The starting design is a 79-residue helical minibinder that lays its second and third helices against a bacterial phage-related protein.

Target sequence: MSKWRIEYYEDHRGDKPVEAYIDSLPVEKQANIFRLFDLLEEFGIQLGTPYLKHIEGKIWEMRPGSERILYFTFTGRKFVLLNGFTKKTRKTPKKEIKIAQKRKKDYEEKNKC

Starting binder: EPVPTLSDEELQEFLAGFQAAAEQDLTAEEFRQQMQEAVGVITSVSMSEESAQQLKAALRALHERRQQAKAEEEARARQ

This is the structural model for those sequences.
């Protein structure tokens, strides 16, 4: 029986944007995000709404407090984390969604078949 | 929507109630409601790591009880 895994998207320079985003947050907010990661690794998509919300296409959003992490699921029970930001409005900004879509495409090309 | 901030007493009352609910056979809807409440508290309420671990443990117990009930139901259906 396989557990879910959290994977940070890594760009062509070796940088992990979501990891960097989390590192920039106050310690309390980091703790809340890591608590959600622990739950996701154990329970996967069963957490459901409002903690996992569909955004567009295959792009989903995790909601640990006021922070938002865009992700998609990939084969092998993986949450691939694409983009992180702090929510200022109810709707996810189109800019963040477009960044996530580009990174998802890049990830899929690198991890073909 | 985030779960409101809880006092230490309110958190302890929540933990006790959740633990008691986790010892019962819940419907699928009741299970999902309890899971969502626990996740909301764990991810949005300021609490000690000890309290977070207690709530995580109760959530695991609830999930295991639900999975066991489903497995027993499926096993009987095969006979």
């Amino acid at each position: 029986m396989s557990k879910w895994r959290i994977e940070y998207y890594e760009d062509h320079r070796g940088d992990k944007p979501v990891e960097a985003y989390i590192d920039s947050l106050p310690v309390e907010k980091q703790a809340n995000i890591f608590r959600l990661f622990d739950l996701l690794e154990e329970f996967g998509i069963q957490l459901g709404t409002p903690y996992l919300k569909h955004i567009e296409g295959k792009i989903w959003e995790m909601r640990p407090g006021s922070e938002r992490i865009l992700y998609f699921t990939f084969t092998g029970r993986k949450f691939v984390l694409l983009n992180g930001f702090t929510k200022k409005t109810r709707k996810t900004p189109k800019k963040e969604i477009k960044i996530a879509q580009k990174r998802k495409k890049d990830y899929e090309e690198k991890n073909k078949c | 929507e985030p779960v409101p901030t809880l006092s230490d007493e309110e958190l302890q009352e929540f933990l006790a109630g959740f633990q008691a609910a986790a010892e019962q056979d819940l419907t699928a809807e009741e299970f999902r409601q309890q899971m969502q409440e626990a996740v909301g508290v764990i991810t949005s309420v300021s609490m000690s790591e000890e309290s977070a671990q207690q709530l995580k443990a109760a959530l695991r117990a609830l999930h295991e009880r639900r999975q066991q009930a489903k497995a027993e139901e499926e096993a009987r259906a095969r006979q």

Residues here are the binder's unless marked as the target's. On helix 2, V39, I42 and T43 rest against target L39, R35 and L36 respectively, while Q36 and G40 hydrogen-bond to the target loop carrying T49 and Y51. On helix 3, K56 and R60 form salt bridges with target D38 and E42, and L59 and H63 sit on target F43. All structures and binding outcomes here are computed, not measured.

## Mutant 1: E49L

Predicted binding, given E49L, drops sharply. E49, on helix 3, only grazes target R35, and the mutant has no reliable placement on the target. So slight a contact doesn't explain so large a loss.

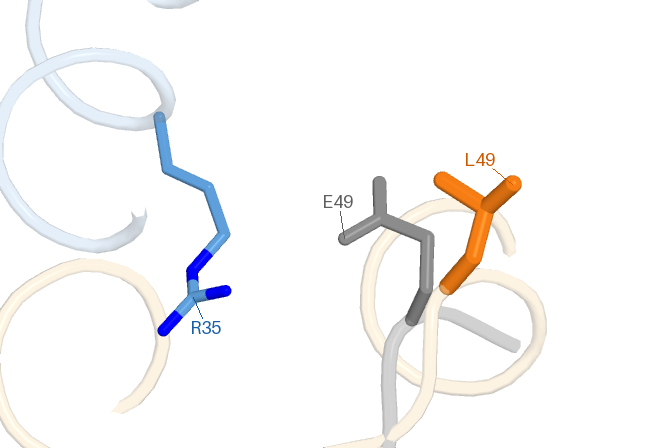
E49L near target R35, with the old side chain gray, the new one orange and target residues blue. Only one of the repeated predictions is pictured each time, with dashes for its possible hydrogen bonds; a bond that most other predictions lack is treated as absent in the text.

## Mutant 2: H63I

With H63I, the binder is expected to bind less avidly. Isoleucine still meets target F43 but gives up the hydrogen bond to target Q46, and Q36 loses its bond to the backbone of target T49. Reaching both target F43 and Q46 from position 63 may matter.

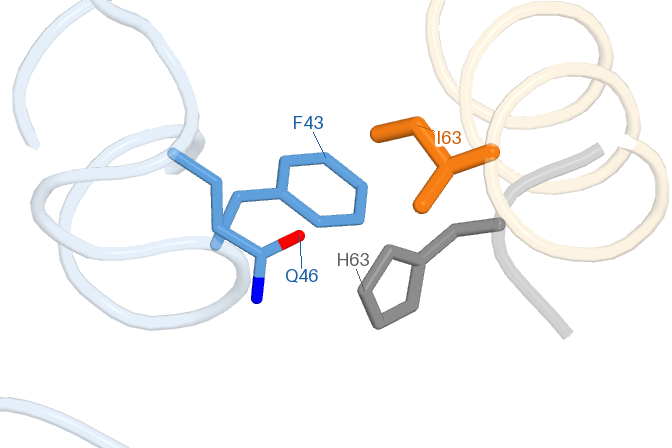
H63I beside target F43 and Q46.

## Mutant 3: V39I, M47H, A52M

These swaps leave a much weaker predicted binder. V39 normally nestles against target L39 and Y51, while M47 and A52 flank target R35. No trustworthy complex emerges, so the blame can't be assigned.

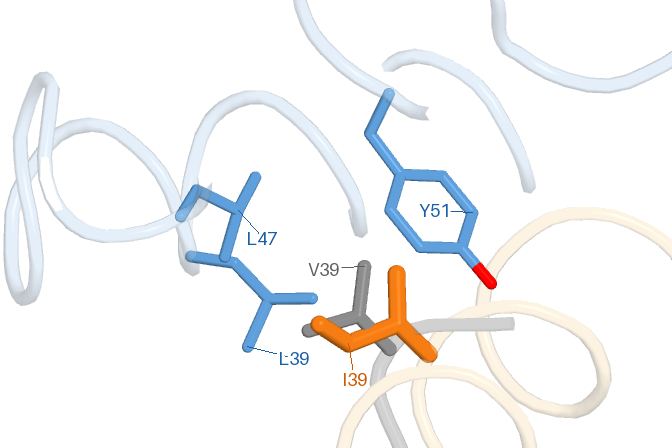
V39I with target L39, L47 and Y51.

## Mutant 4: F14L, V45I, A52F

Modelled binding rises with this trio, which becomes the working design. Where A52 meets only target R35, the phenylalanine ring spans target R35 and D38. In the loop, I45 gains a backbone hydrogen bond to target R35, which V45 hardly reaches, and M47 trades its own such bond for packing. Position 14, on helix 1, has no lasting contact either way. Fuller coverage of the arginine plausibly helps, though no swap is tested alone.

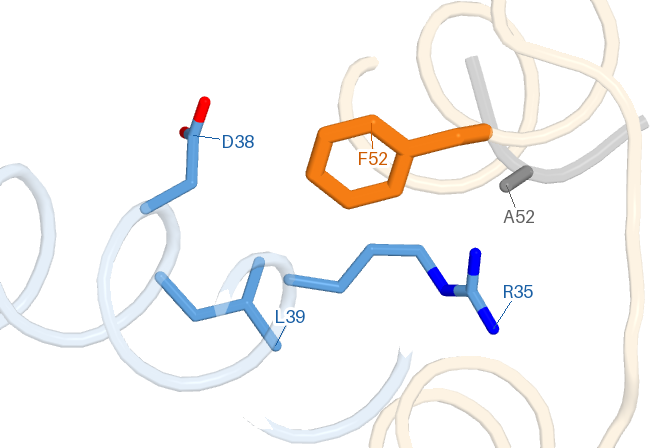
A52F with target R35, D38 and L39.

## Mutant 5: F52W

With F52W, the binder is predicted to hold on far less tightly. Tryptophan keeps target R35 and D38 and adds target L39, but V39 loses that same leucine, and both I42 and I45 lose their backbone bonds to target R35. Despite some gains elsewhere, the larger ring seems to unseat its neighbours.

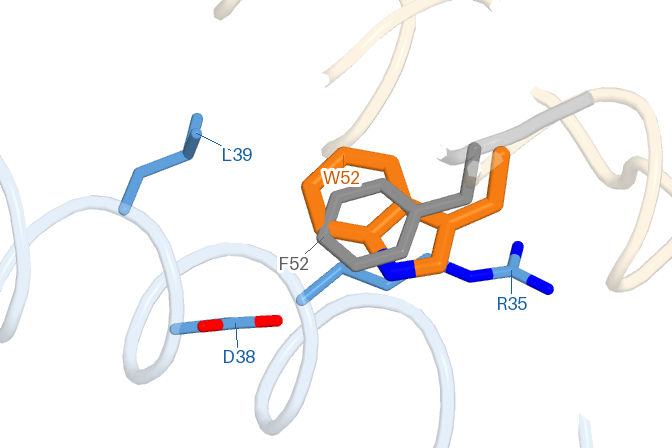
F52W with target R35, D38 and L39.

## Mutant 6: F52E, K56Y, Q67P

This set makes for a far weaker binder in the prediction, with no settled pose. F52E puts an acid where the ring lay against target D38, and K56Y removes the salt bridge to that aspartate. Q67 only brushes target Q46, but proline can break a helix. Any of them could hurt.

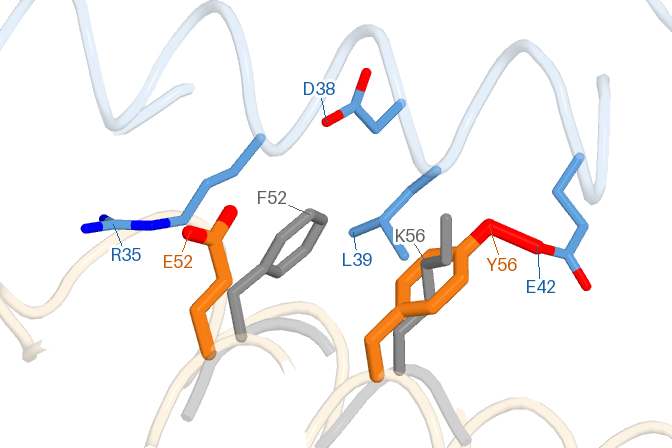
K56Y and F52E with target R35, D38, L39 and E42.

## Mutant 7: R32K, F52V

Computed binding falls with R32K and F52V. Valine touches target R35 but no longer reaches target D38, and M47 reverts from packing to its backbone bond. K32 loses only a faint contact with target T49, so the missing ring looks the likelier cause.

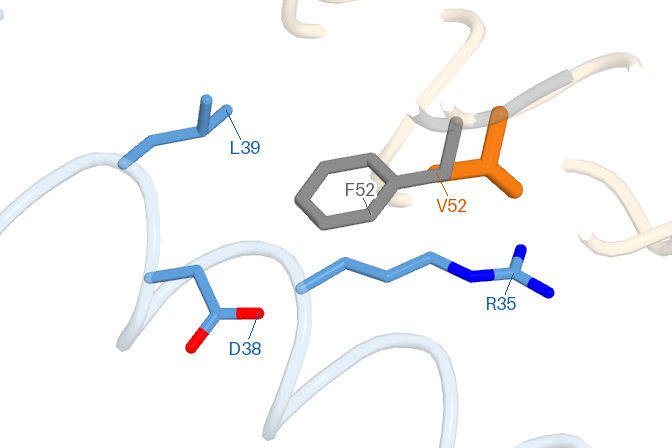
F52V with target R35, D38 and L39.

## Mutant 8: R32L, M47V, K56Y

With these swaps, the binder is expected to bind much less avidly, and it finds no dependable position. R32 is peripheral, but M47 lies against target R35 and K56 pairs with target D38. K56Y is shared with mutant 6, which suggests, without proving, that the lysine matters.

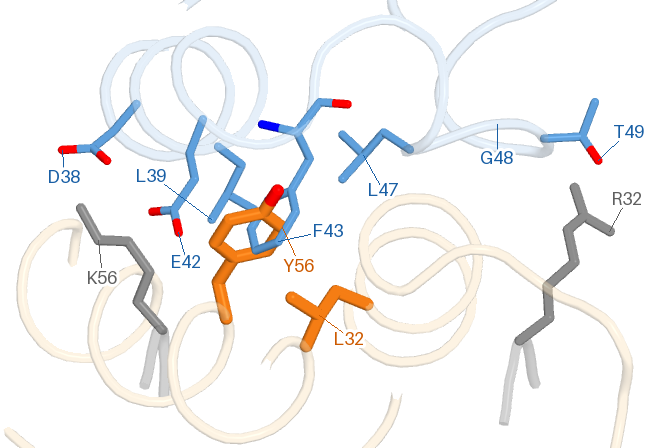
K56Y and R32L, laid onto the earlier design's pose, with target D38, L39, E42 and T49 among the residues drawn.

## Mutant 9: R32S, I42D, M47D

The combination leaves a much poorer predicted binder. Aspartates might look like good partners for target R35, yet D42 loses the isoleucine's contacts with target R35 and L39, D47 scarcely reaches the arginine, and S32 holds nothing. The binder shifts, bringing F18 onto target P50 and Y51. This patch apparently prefers hydrophobic cover to short acids.

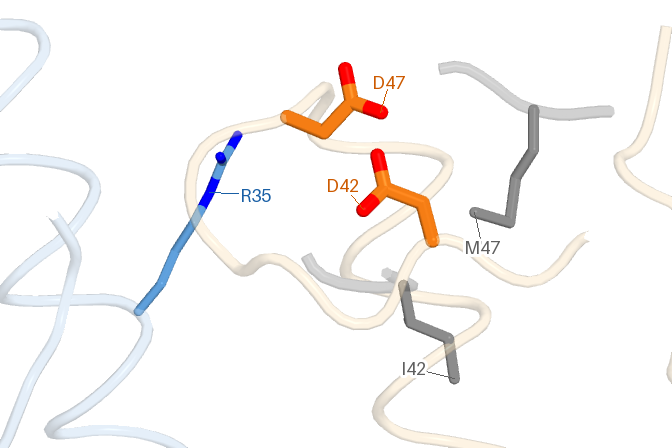
I42D and M47D with target R35, the old binder laid onto the new pose.

## Mutant 10: Q33R

Predicted binding goes up with Q33R, and the swap joins the working design. Neither side chain at this helix 2 position makes a lasting target contact, and Q36 merely stops packing against target Y51. The contacts don't account for the gain.

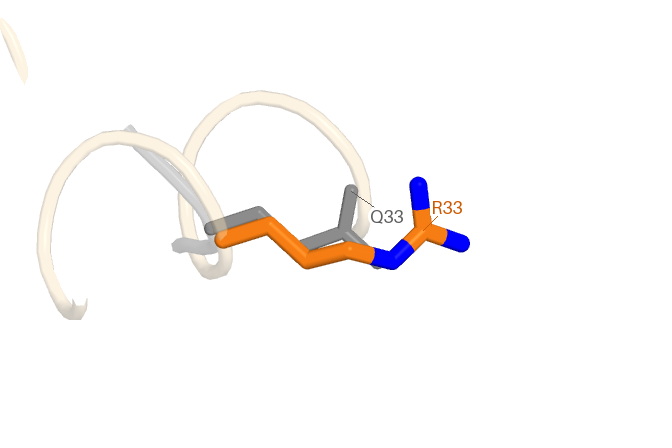
Q33R, with no target residue close enough to draw.

## Mutant 11: T43S, F52K, L59M

With these three, the modelled binder grips far less well and has no convincing pose. Serine lacks the methyl of T43, which sits on target L36. Lysine replaces the ring with a positive charge beside target R35, and methionine alters the packing against target L39 and F43. Their effects can't be separated.

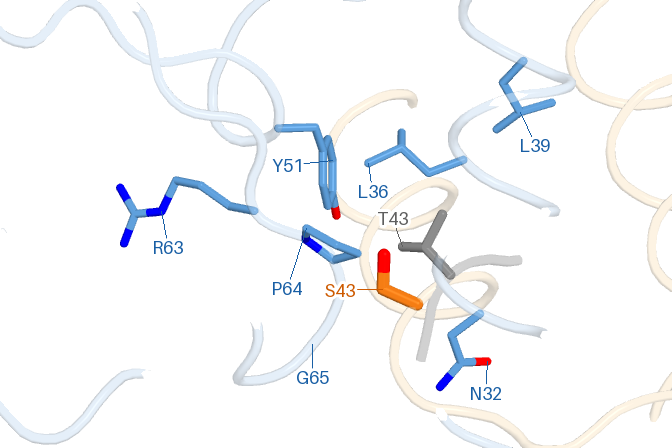
T43S, laid onto the earlier design's pose, with target residues including N32, L36 and P64.

## Mutant 12: S51V, H63F

S51V and H63F yield a stronger predicted binder, and both are kept. Like the histidine in the working design, F63 lies against target F43 and Q46, and R60 now also leans on target F43. A less polar ring may suit that aromatic neighbour. Position 51 stays off the target, though a contribution from it can't be excluded.

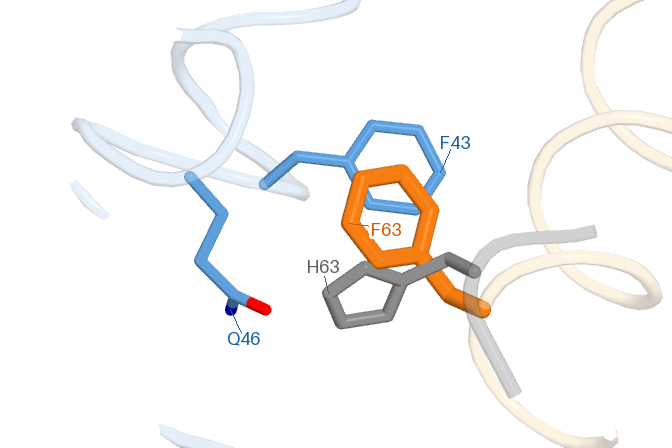
H63F beside target F43 and Q46.

## Mutant 13: E49L, L59Y, R66M

Computed binding climbs with this set, which is carried forward. L59 touches target L39 and F43, whereas tyrosine spans target F43 and L47, perhaps fitting that hydrophobic patch better. V39 takes over from M35 against target L47. Positions 49 and 66 make no stable contact before or after. E49L alone is very damaging in the starting design, so its effect seems to depend on the surrounding sequence.

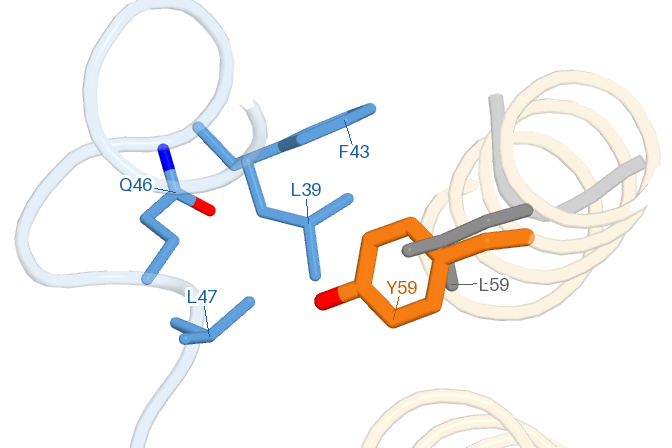
L59Y with target L39, F43, Q46 and L47.

## Mutant 14: S44Q

With S44Q, the binder is expected to bind about as before, and serine stays. It skims target N32 and G65 from helix 2, and the longer glutamine adds only a glancing touch on target Y51.

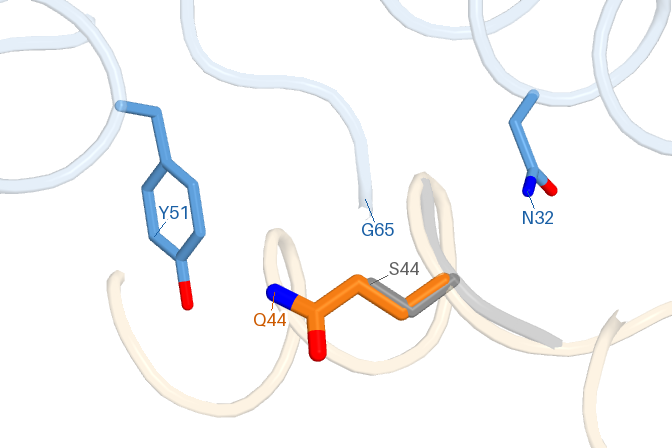
S44Q with target N32, Y51 and G65.

## Mutant 15: R32K

R32K leaves a roughly equal predicted binder and is not kept. Both side chains are positive, and neither engages the target steadily. This supports F52V as the culprit in mutant 7, although the background differs.

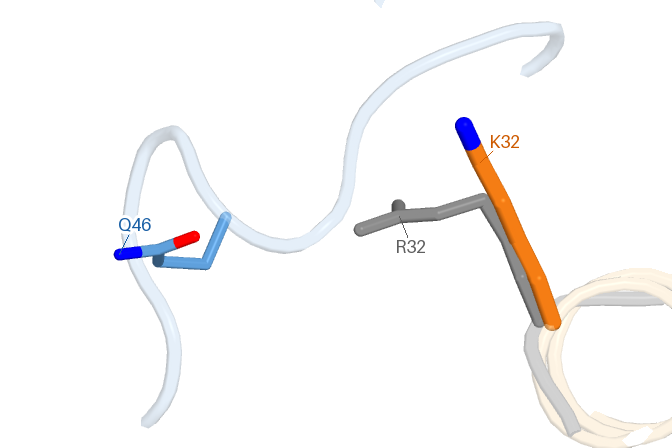
R32K with target Q46.

## Mutant 16: Q36E, Y59Q, F63Y

Modelled binding drops steeply with these swaps. Glutamate lacks the amide donor of Q36 and loses the bond to the backbone of target T49. Q59 lets go of target L47, Y63 lets go of target Q46, and the salt bridge from K56 to target E42 disappears. The damage may be cumulative.

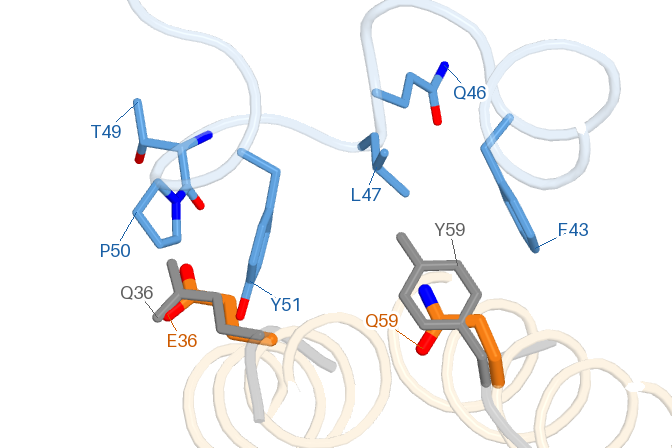
Q36E and Y59Q with target F43, Q46, L47, T49, P50 and Y51.

## What the predictions favor

The best design is mutant 13, carrying F14L, Q33R, V45I, E49L, S51V, A52F, L59Y, H63F and R66M. It is predicted to bind far better than the start, with a confidently modelled interface.

Final binder: EPVPTLSDEELQELLAGFQAAAEQDLTAEEFRRQMQEAVGVITSISMSLEVFQQLKAAYRALFERMQQAKAEEEARARQ

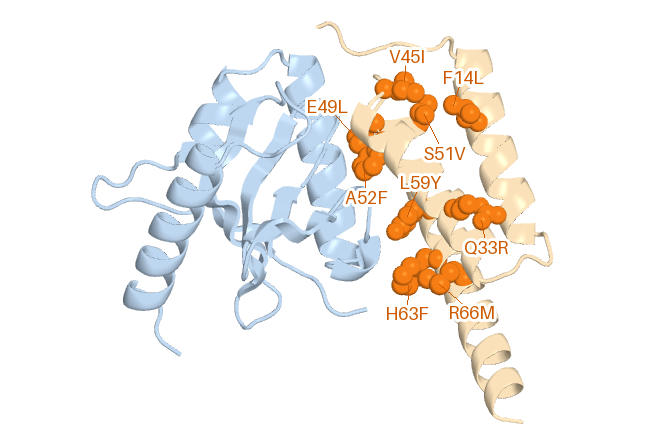
The final complex, with the target pale blue, the binder pale orange and side chains that differ from the start as orange spheres.

The predictions favor hydrophobic cover around target R35, supplied by I42, M47 and F52, along with backbone hydrogen bonds from I42 and I45. Size appears to matter at position 52, where designs with phenylalanine outdo those with alanine, valine or tryptophan. Around target F43, they favor the aromatic pair Y59 and F63, reaching target L47 and Q46 respectively.

The favored designs also keep V39 and T43 as compact packing residues, Q36 as a donor to the backbone of target T49, and positive K56 and R60 opposite target D38 and E42. They argue against tryptophan at 52 and, on the weaker evidence of combined swaps, against acids at 36, 42 and 47, either charge at 52, tyrosine at 56 and proline in helix 3.